Designing a minibinder against dethiobiotin synthetase BioD

This site on ATP-dependent dethiobiotin synthetase BioD, from Emcibacteraceae, poses a problem of mixed chemistry. Its helices, strands and loops present aromatic and aliphatic side chains among charged and polar ones, many of them basic. Covering nonpolar surface is generally favorable, but a polar group that loses its water needs a new partner, and a binder must balance the two.

Target sequence: MSRIIFVTSTGTGIGKTHVTCEAIRNRINSGFLVNALKPIISGFDPAEVENSDTGLLLQALGRDSSEENIAAISPWRFSAPLSPDQAAVQEDQPLDLDALVEFCKTSCRDDYDYHFIEGVGGLMVPLNDRHTVLDWIKALDCDIWLVAGTYLGSLSHTLTACDVLHHHDIKLSQLILSESAENSVGLQQTATTLGNFLQKIPITGIRRQEEN

Starting sequence of the 94-residue minibinder: SDNEETLTIKGVKFVIDKEELSEEDVKVILETLKSIAKQVEKIDDDDISPDDVIEMAYLSLGFIKEVDKSLGFVQKLKLSKNGEPPVFKFSKKN

All structures and outcomes here are computed predictions, plausible but unverified by measurement.

The binder meets the target mainly through its second helix, with further contacts from its first helix, its third strand and nearby loops. Each variant makes one swap in the running best, which at first is the starting design, and is compared with it. Swapped residues always belong to the binder.

1. Q: What does E66→D do to the predicted strength of the complex? A: It weakens it. On the binder's second helix, E66 rests against target H18 and hydrogen bonds to it, while lying near the like charge of target E22. Aspartate, one methylene shorter, loses H18 but stays near E22, so it probably keeps the repulsion without the compensation.

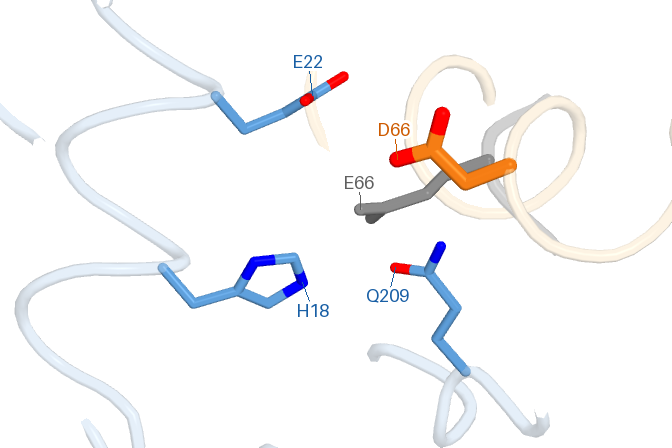
E66→D with target H18, E22 and Q209, showing the old side chain in gray, the new one in orange and target residues in blue. In every panel, a dashed line is a polar contact in that particular model; the text follows the consensus of the predictions, so the two can differ.

2. Q: Is G62→E predicted to help, hurt or be neutral? A: It hurts badly. G62, on the second helix, only grazes target E22 and N26, and with glutamate there the complex has no reliable modelled arrangement. A long acidic side chain may lack room where glycine fits, and may also repel target E22.

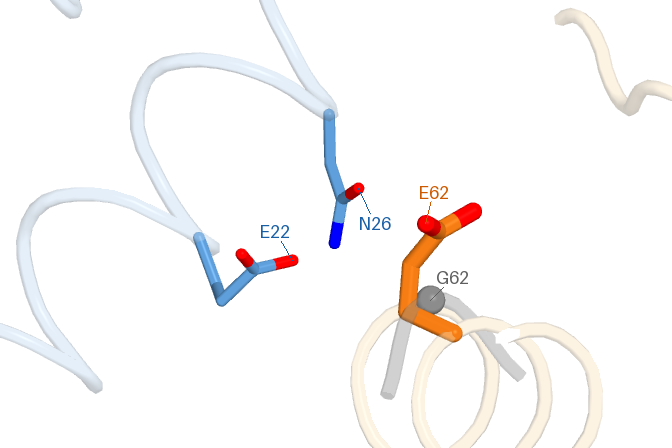
G62→E with target E22 and N26.

3. Q: Is the effect of L59→A on computed affinity enhancing, neutral or detrimental? A: Strongly detrimental. L59, midway along the second helix, nestles against W145 and I176 on the target's strands. The alanine variant cannot be placed with confidence, which suggests that a methyl group leaves too much of this nonpolar patch uncovered.

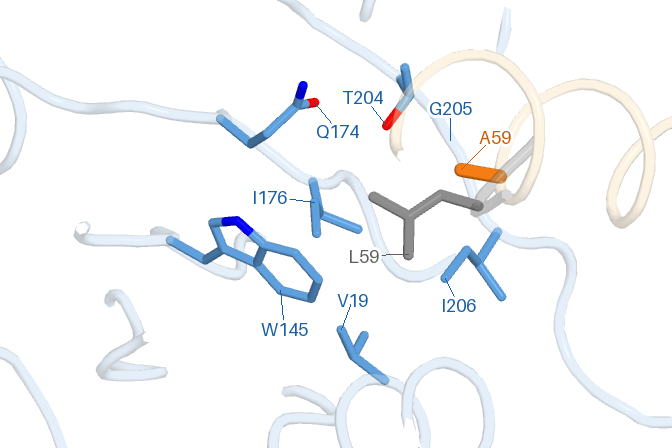
L59→A with target residues including W145, Q174 and I176.

4. Q: Does K69→A leave predicted binding intact? A: Yes, essentially untouched. K69 sits in a binder loop and only brushes target Q209, while alanine makes no lasting contact. The lysine seems to add little to the interface, and the running best stays as it is.

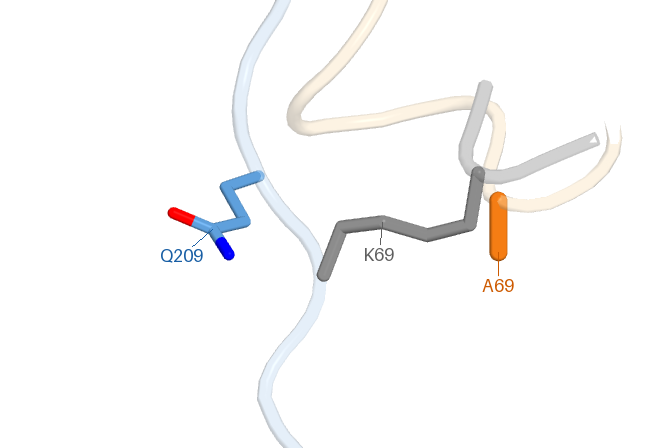
K69→A with target Q209.

5. Q: I need a binder at least as good as the running best. Is the I43→A variant predicted to clear that bar? A: No, it falls short. I43, in the loop before the second helix, leans on target K200, whereas alanine just skims target Q199. Lysine's long hydrocarbon stem plausibly suits the larger nonpolar partner. New packing between binder E55 and target R3 does not make up the difference.

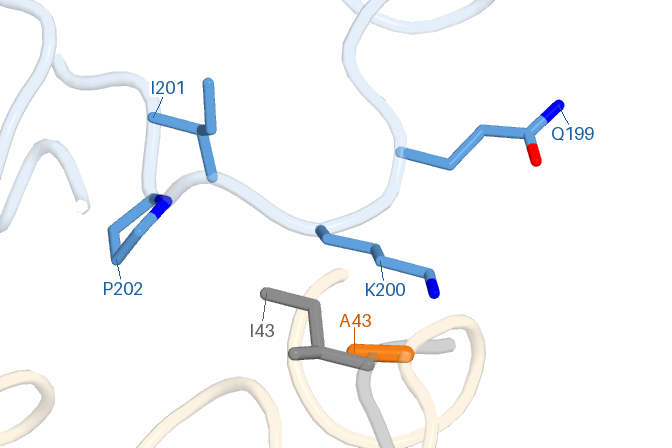
I43→A with target Q199, K200, I201 and P202.

6. Q: With F63→R, would the binder be expected to hold the target more firmly? A: No, much less firmly. F63, on the second helix, lies against target H18, V19, E22 and I206. Arginine touches target I206 and Q209 and hydrogen bonds to H18 and the R207 backbone, but leaves V19 and E22. Among other shifts, binder D52 gains a salt bridge to target R3, while binder L59 loses target W145. The new polar bonds apparently cannot replace the lost packing.

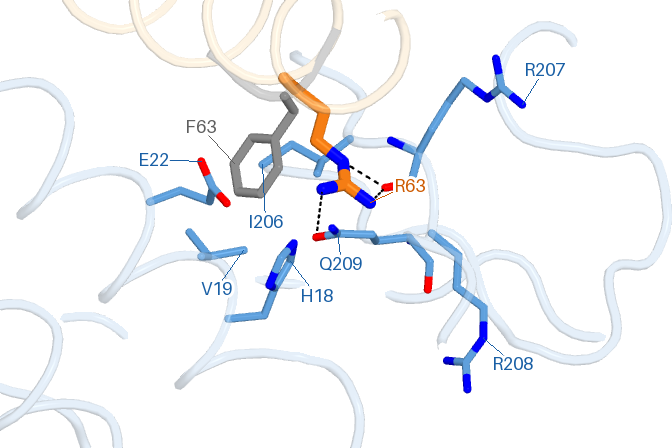
F63→R with target residues including H18, V19, I206 and R207.

7. Q: What does F63→V do to the modelled strength of the complex? A: It weakens it greatly. No dependable bound structure emerges. Valine is nonpolar but probably too short to span the gap from target H18 and V19 to I206 as the ring does, so hydrophobic character alone seems insufficient.

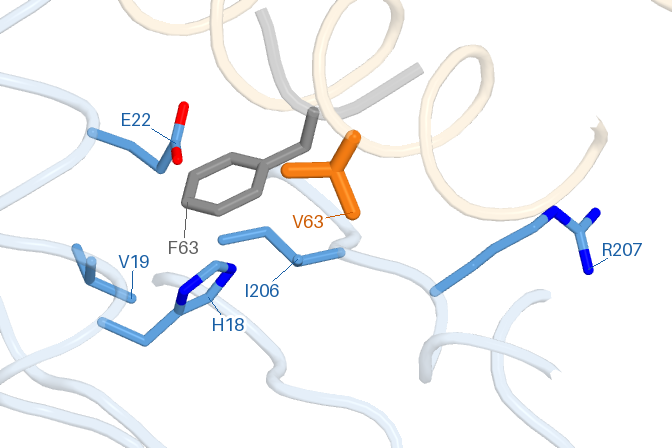
F63→V with target residues including H18, V19, E22 and I206.

8. Q: In the prediction, does L59→Y help, hurt or make no difference? A: It hurts severely. Leucine fits against target W145 and I176, but with tyrosine the binder finds no convincing position. The rigid, hydroxyl-tipped ring may be too large or too polar. Together with the alanine result, this suggests a space closely matched to leucine.

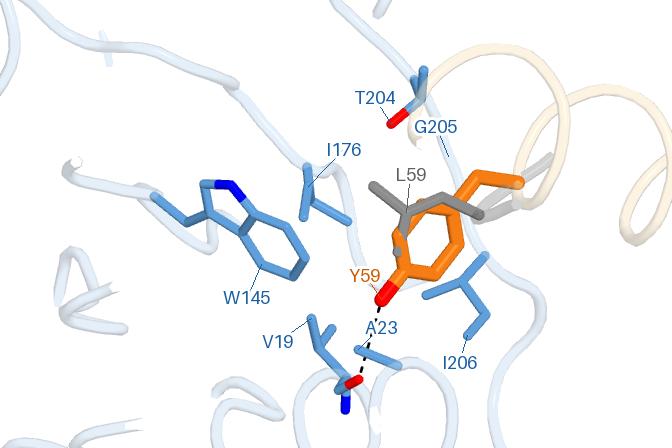
L59→Y with target residues including V19, W145 and I176.

9. Q: For predicted affinity, is F63→Y enhancing, neutral or detrimental? A: Detrimental, though less so than arginine or valine. The ring keeps target I206 but trades H18, V19 and E22 for L187, G205 and R207. Other contacts shift too: binder D44 gains a salt bridge to target K200, and binder E55 loses one to target R3. Accommodating the added hydroxyl may displace the wider interface.

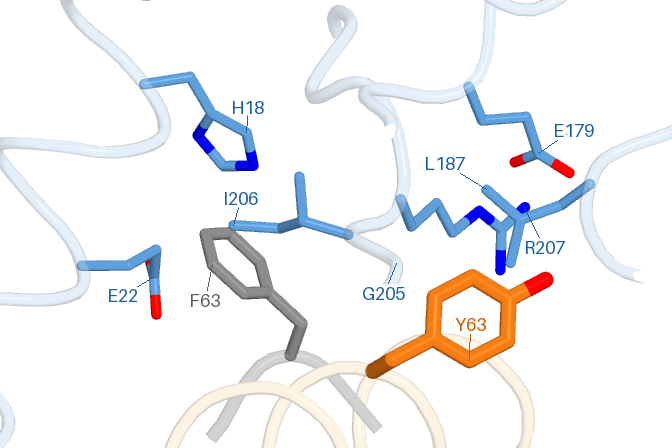
F63→Y with target residues including H18, L187, G205, I206 and R207.

10. Q: Does Q75→M leave modelled binding intact? A: Yes, and it improves it. At this position on the third strand, both side chains make only glancing contact with target N26 and S30, so their own contacts do not explain the gain. Neighboring binder K76 acquires a hydrogen bond to the backbone of target N29, perhaps because the strand settles differently. The swap is carried forward.

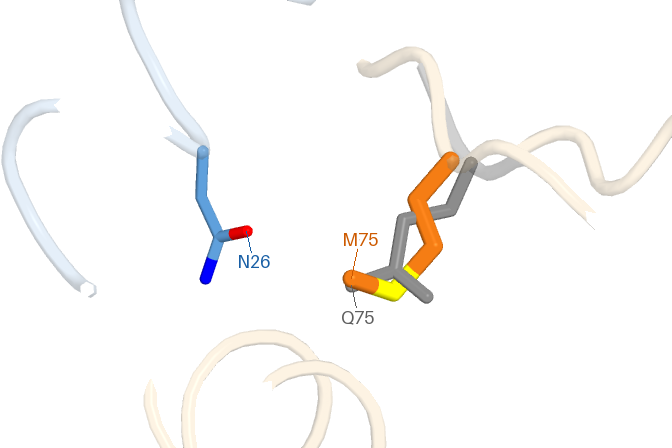
Q75→M with target N26.

11. Q: Is the L77→I variant predicted to be at least as good as the running best? A: No, it falls short. L77, on the third strand, touches target F32 and uses its backbone to hydrogen bond to target S30. Isoleucine keeps the F32 contact but loses the bond, possibly because branching next to the backbone nudges the strand away.

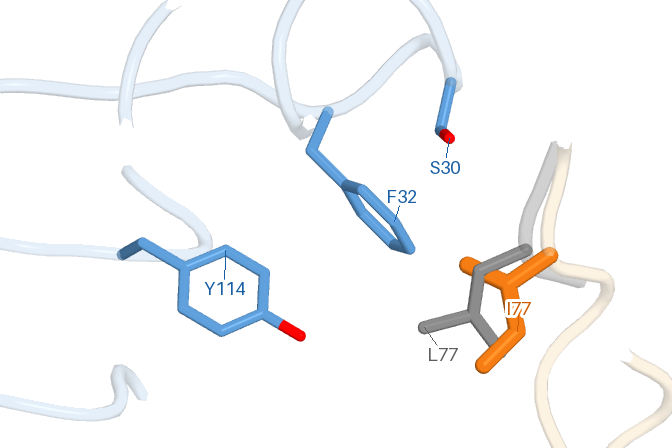
L77→I with target S30, F32 and Y114.

12. Q: Would F63→L give the binder a firmer predicted hold? A: No, a far looser one. Leucine retains target V19 and I206 but gives up H18 and E22. Farther away, binder I48 loses target P202 and binder D51 loses target R3. Phenylalanine's broad, flat face may seat the whole helix in a way that an aliphatic side chain cannot.

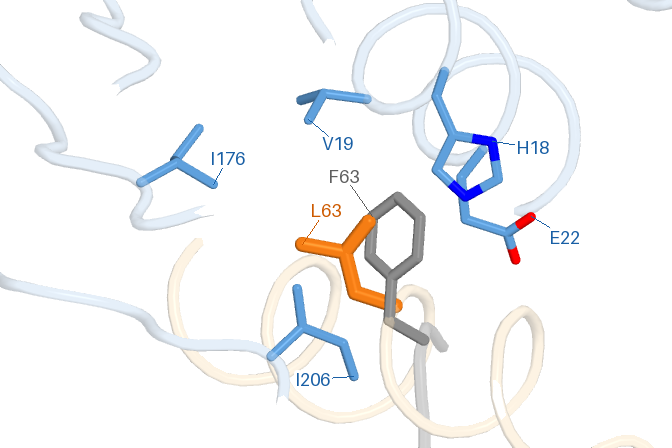
F63→L with target residues including H18, V19, E22 and I206.

13. Q: What does V67→Y do to the computed strength of the complex? A: It strengthens it. In the running best, V67 touches target Q209 from the far end of the second helix. Tyrosine instead lies against target R207 and R208 and hydrogen bonds to R207, while the backbone of binder E66 gains a hydrogen bond to target Q209. A ring with a polar tip likely suits these arginines, which offer both packing surface and hydrogen bond donors. The swap joins Q75→M in the running best.

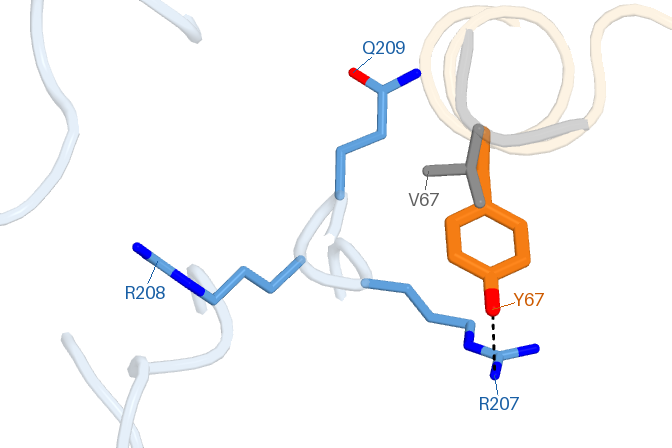
V67→Y with target R207, R208 and Q209.

14. Q: Is Y58→T expected to help, hurt or be neutral? A: It hurts. Y58, on the second helix, covers target N26 and R27 and hydrogen bonds to target S30. Threonine preserves the N26 contact and the hydrogen bond from its own backbone to N26, but misses R27 and S30, presumably for lack of reach. Binder L59 also loses touch with target Q174.

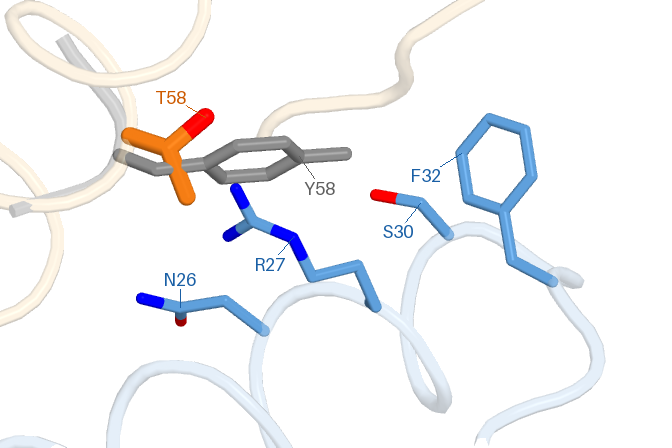
Y58→T with target N26, R27, S30 and F32.

15. Q: Is E55→K enhancing, neutral or detrimental to modelled affinity? A: Strongly detrimental. E55, on the second helix, forms salt bridges with target R3 and R27 and sits against target W145 and Q174. The lysine variant yields no trustworthy bound arrangement. Reversing the charge probably turns attraction to both arginines into repulsion.

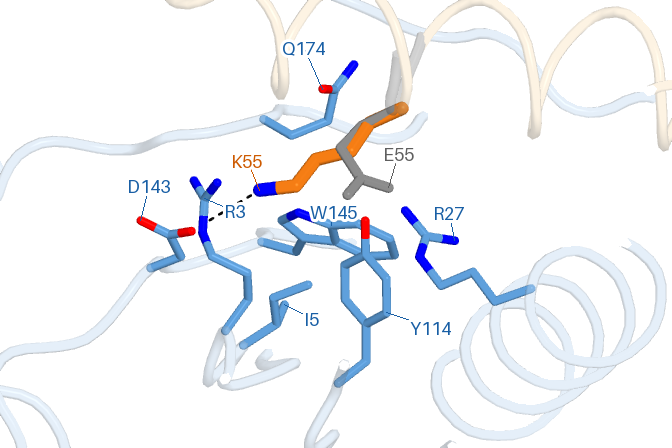
E55→K with target residues including R3, R27, W145 and Q174.

16. Q: Does D51→E leave computed binding intact? A: Yes, essentially unchanged. Early in the second helix, either acid rests against target R3, and in the variant binder E55 also gains packing against that arginine. With the charge preserved, the extra length seems to matter little. The running best keeps D51.

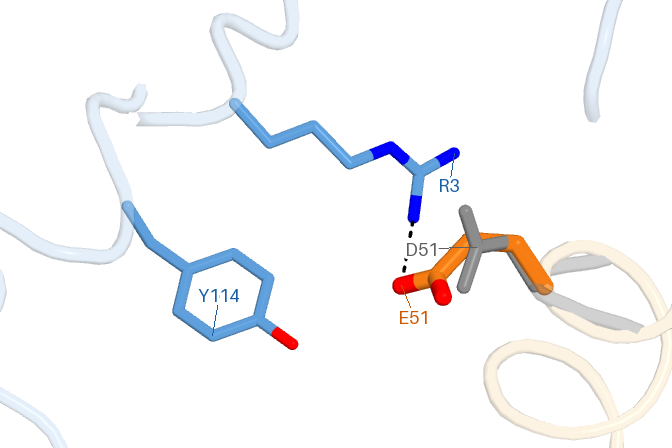
D51→E with target R3 and Y114.

17. Q: Taking the running best as the bar, is the E55→D variant predicted to clear it? A: Yes, and it surpasses it. Aspartate keeps the salt bridges to target R3 and R27 and the packing against W145 and Q174, so the contacts do not explain the gain. One possibility is that the shorter acid gives up less freedom of motion to make the same bonds. The swap is carried forward.

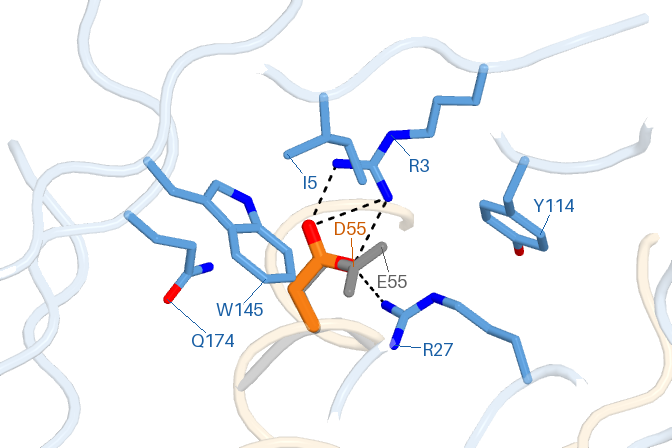
E55→D with target residues including R3, R27, W145 and Q174.

18. Q: With E66→T, would the binder be expected to grip the target more firmly? A: No, about as firmly as before. In the running best, E66 lies near the like charge of target E22, and its backbone bonds to target Q209. Threonine instead hydrogen bonds to E22, as does the backbone of binder F63. However, binder Y67 leaves target R207 and bonds to target H18. Gains and losses appear to cancel, and the swap is not kept.

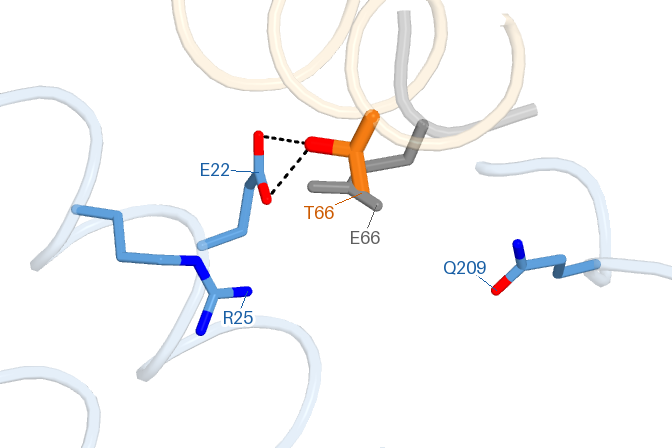
E66→T with target E22, R25 and Q209.

The best design overall carries E55→D, V67→Y and Q75→M. It is predicted to be far better than the starting design, and its interface is modelled with confidence.

Final sequence: SDNEETLTIKGVKFVIDKEELSEEDVKVILETLKSIAKQVEKIDDDDISPDDVIDMAYLSLGFIKEYDKSLGFVMKLKLSKNGEPPVFKFSKKN

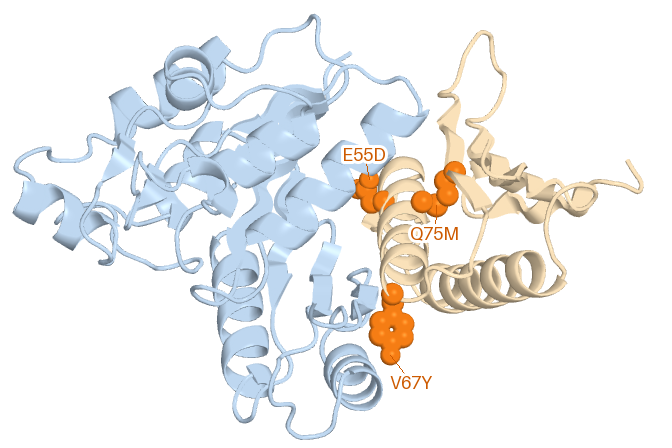
The final complex, with the target in pale blue, the binder in pale orange and the side chains changed by E55→D, V67→Y and Q75→M as orange spheres.

The predictions favor a binder whose second helix carries a closely fitted nonpolar core: leucine at 59 against target W145 and I176, and phenylalanine at 63 against target H18, V19, E22 and I206. Beside that core they favor an acid at 55, preferably aspartate, paired with target R3 and R27. Tyrosines at 58 and 67 combine packing with hydrogen bonds, to target S30 and R207 respectively.

Toward the edges, they favor isoleucine at binder position 43 against target K200, leucine at 77 against target F32, and methionine at 75, whose benefit may be indirect. Binder positions 51 and 69 tolerate the swaps tried, and 66 accepts threonine but fares worse with aspartate. What the predictions disfavor is trimming the side chains at 43 or 58, branching near the backbone at 77 and, above all, placing a positive charge at 55, replacing the glycine at 62 with a bulky acid, or changing the size and shape of the core at 59 and 63.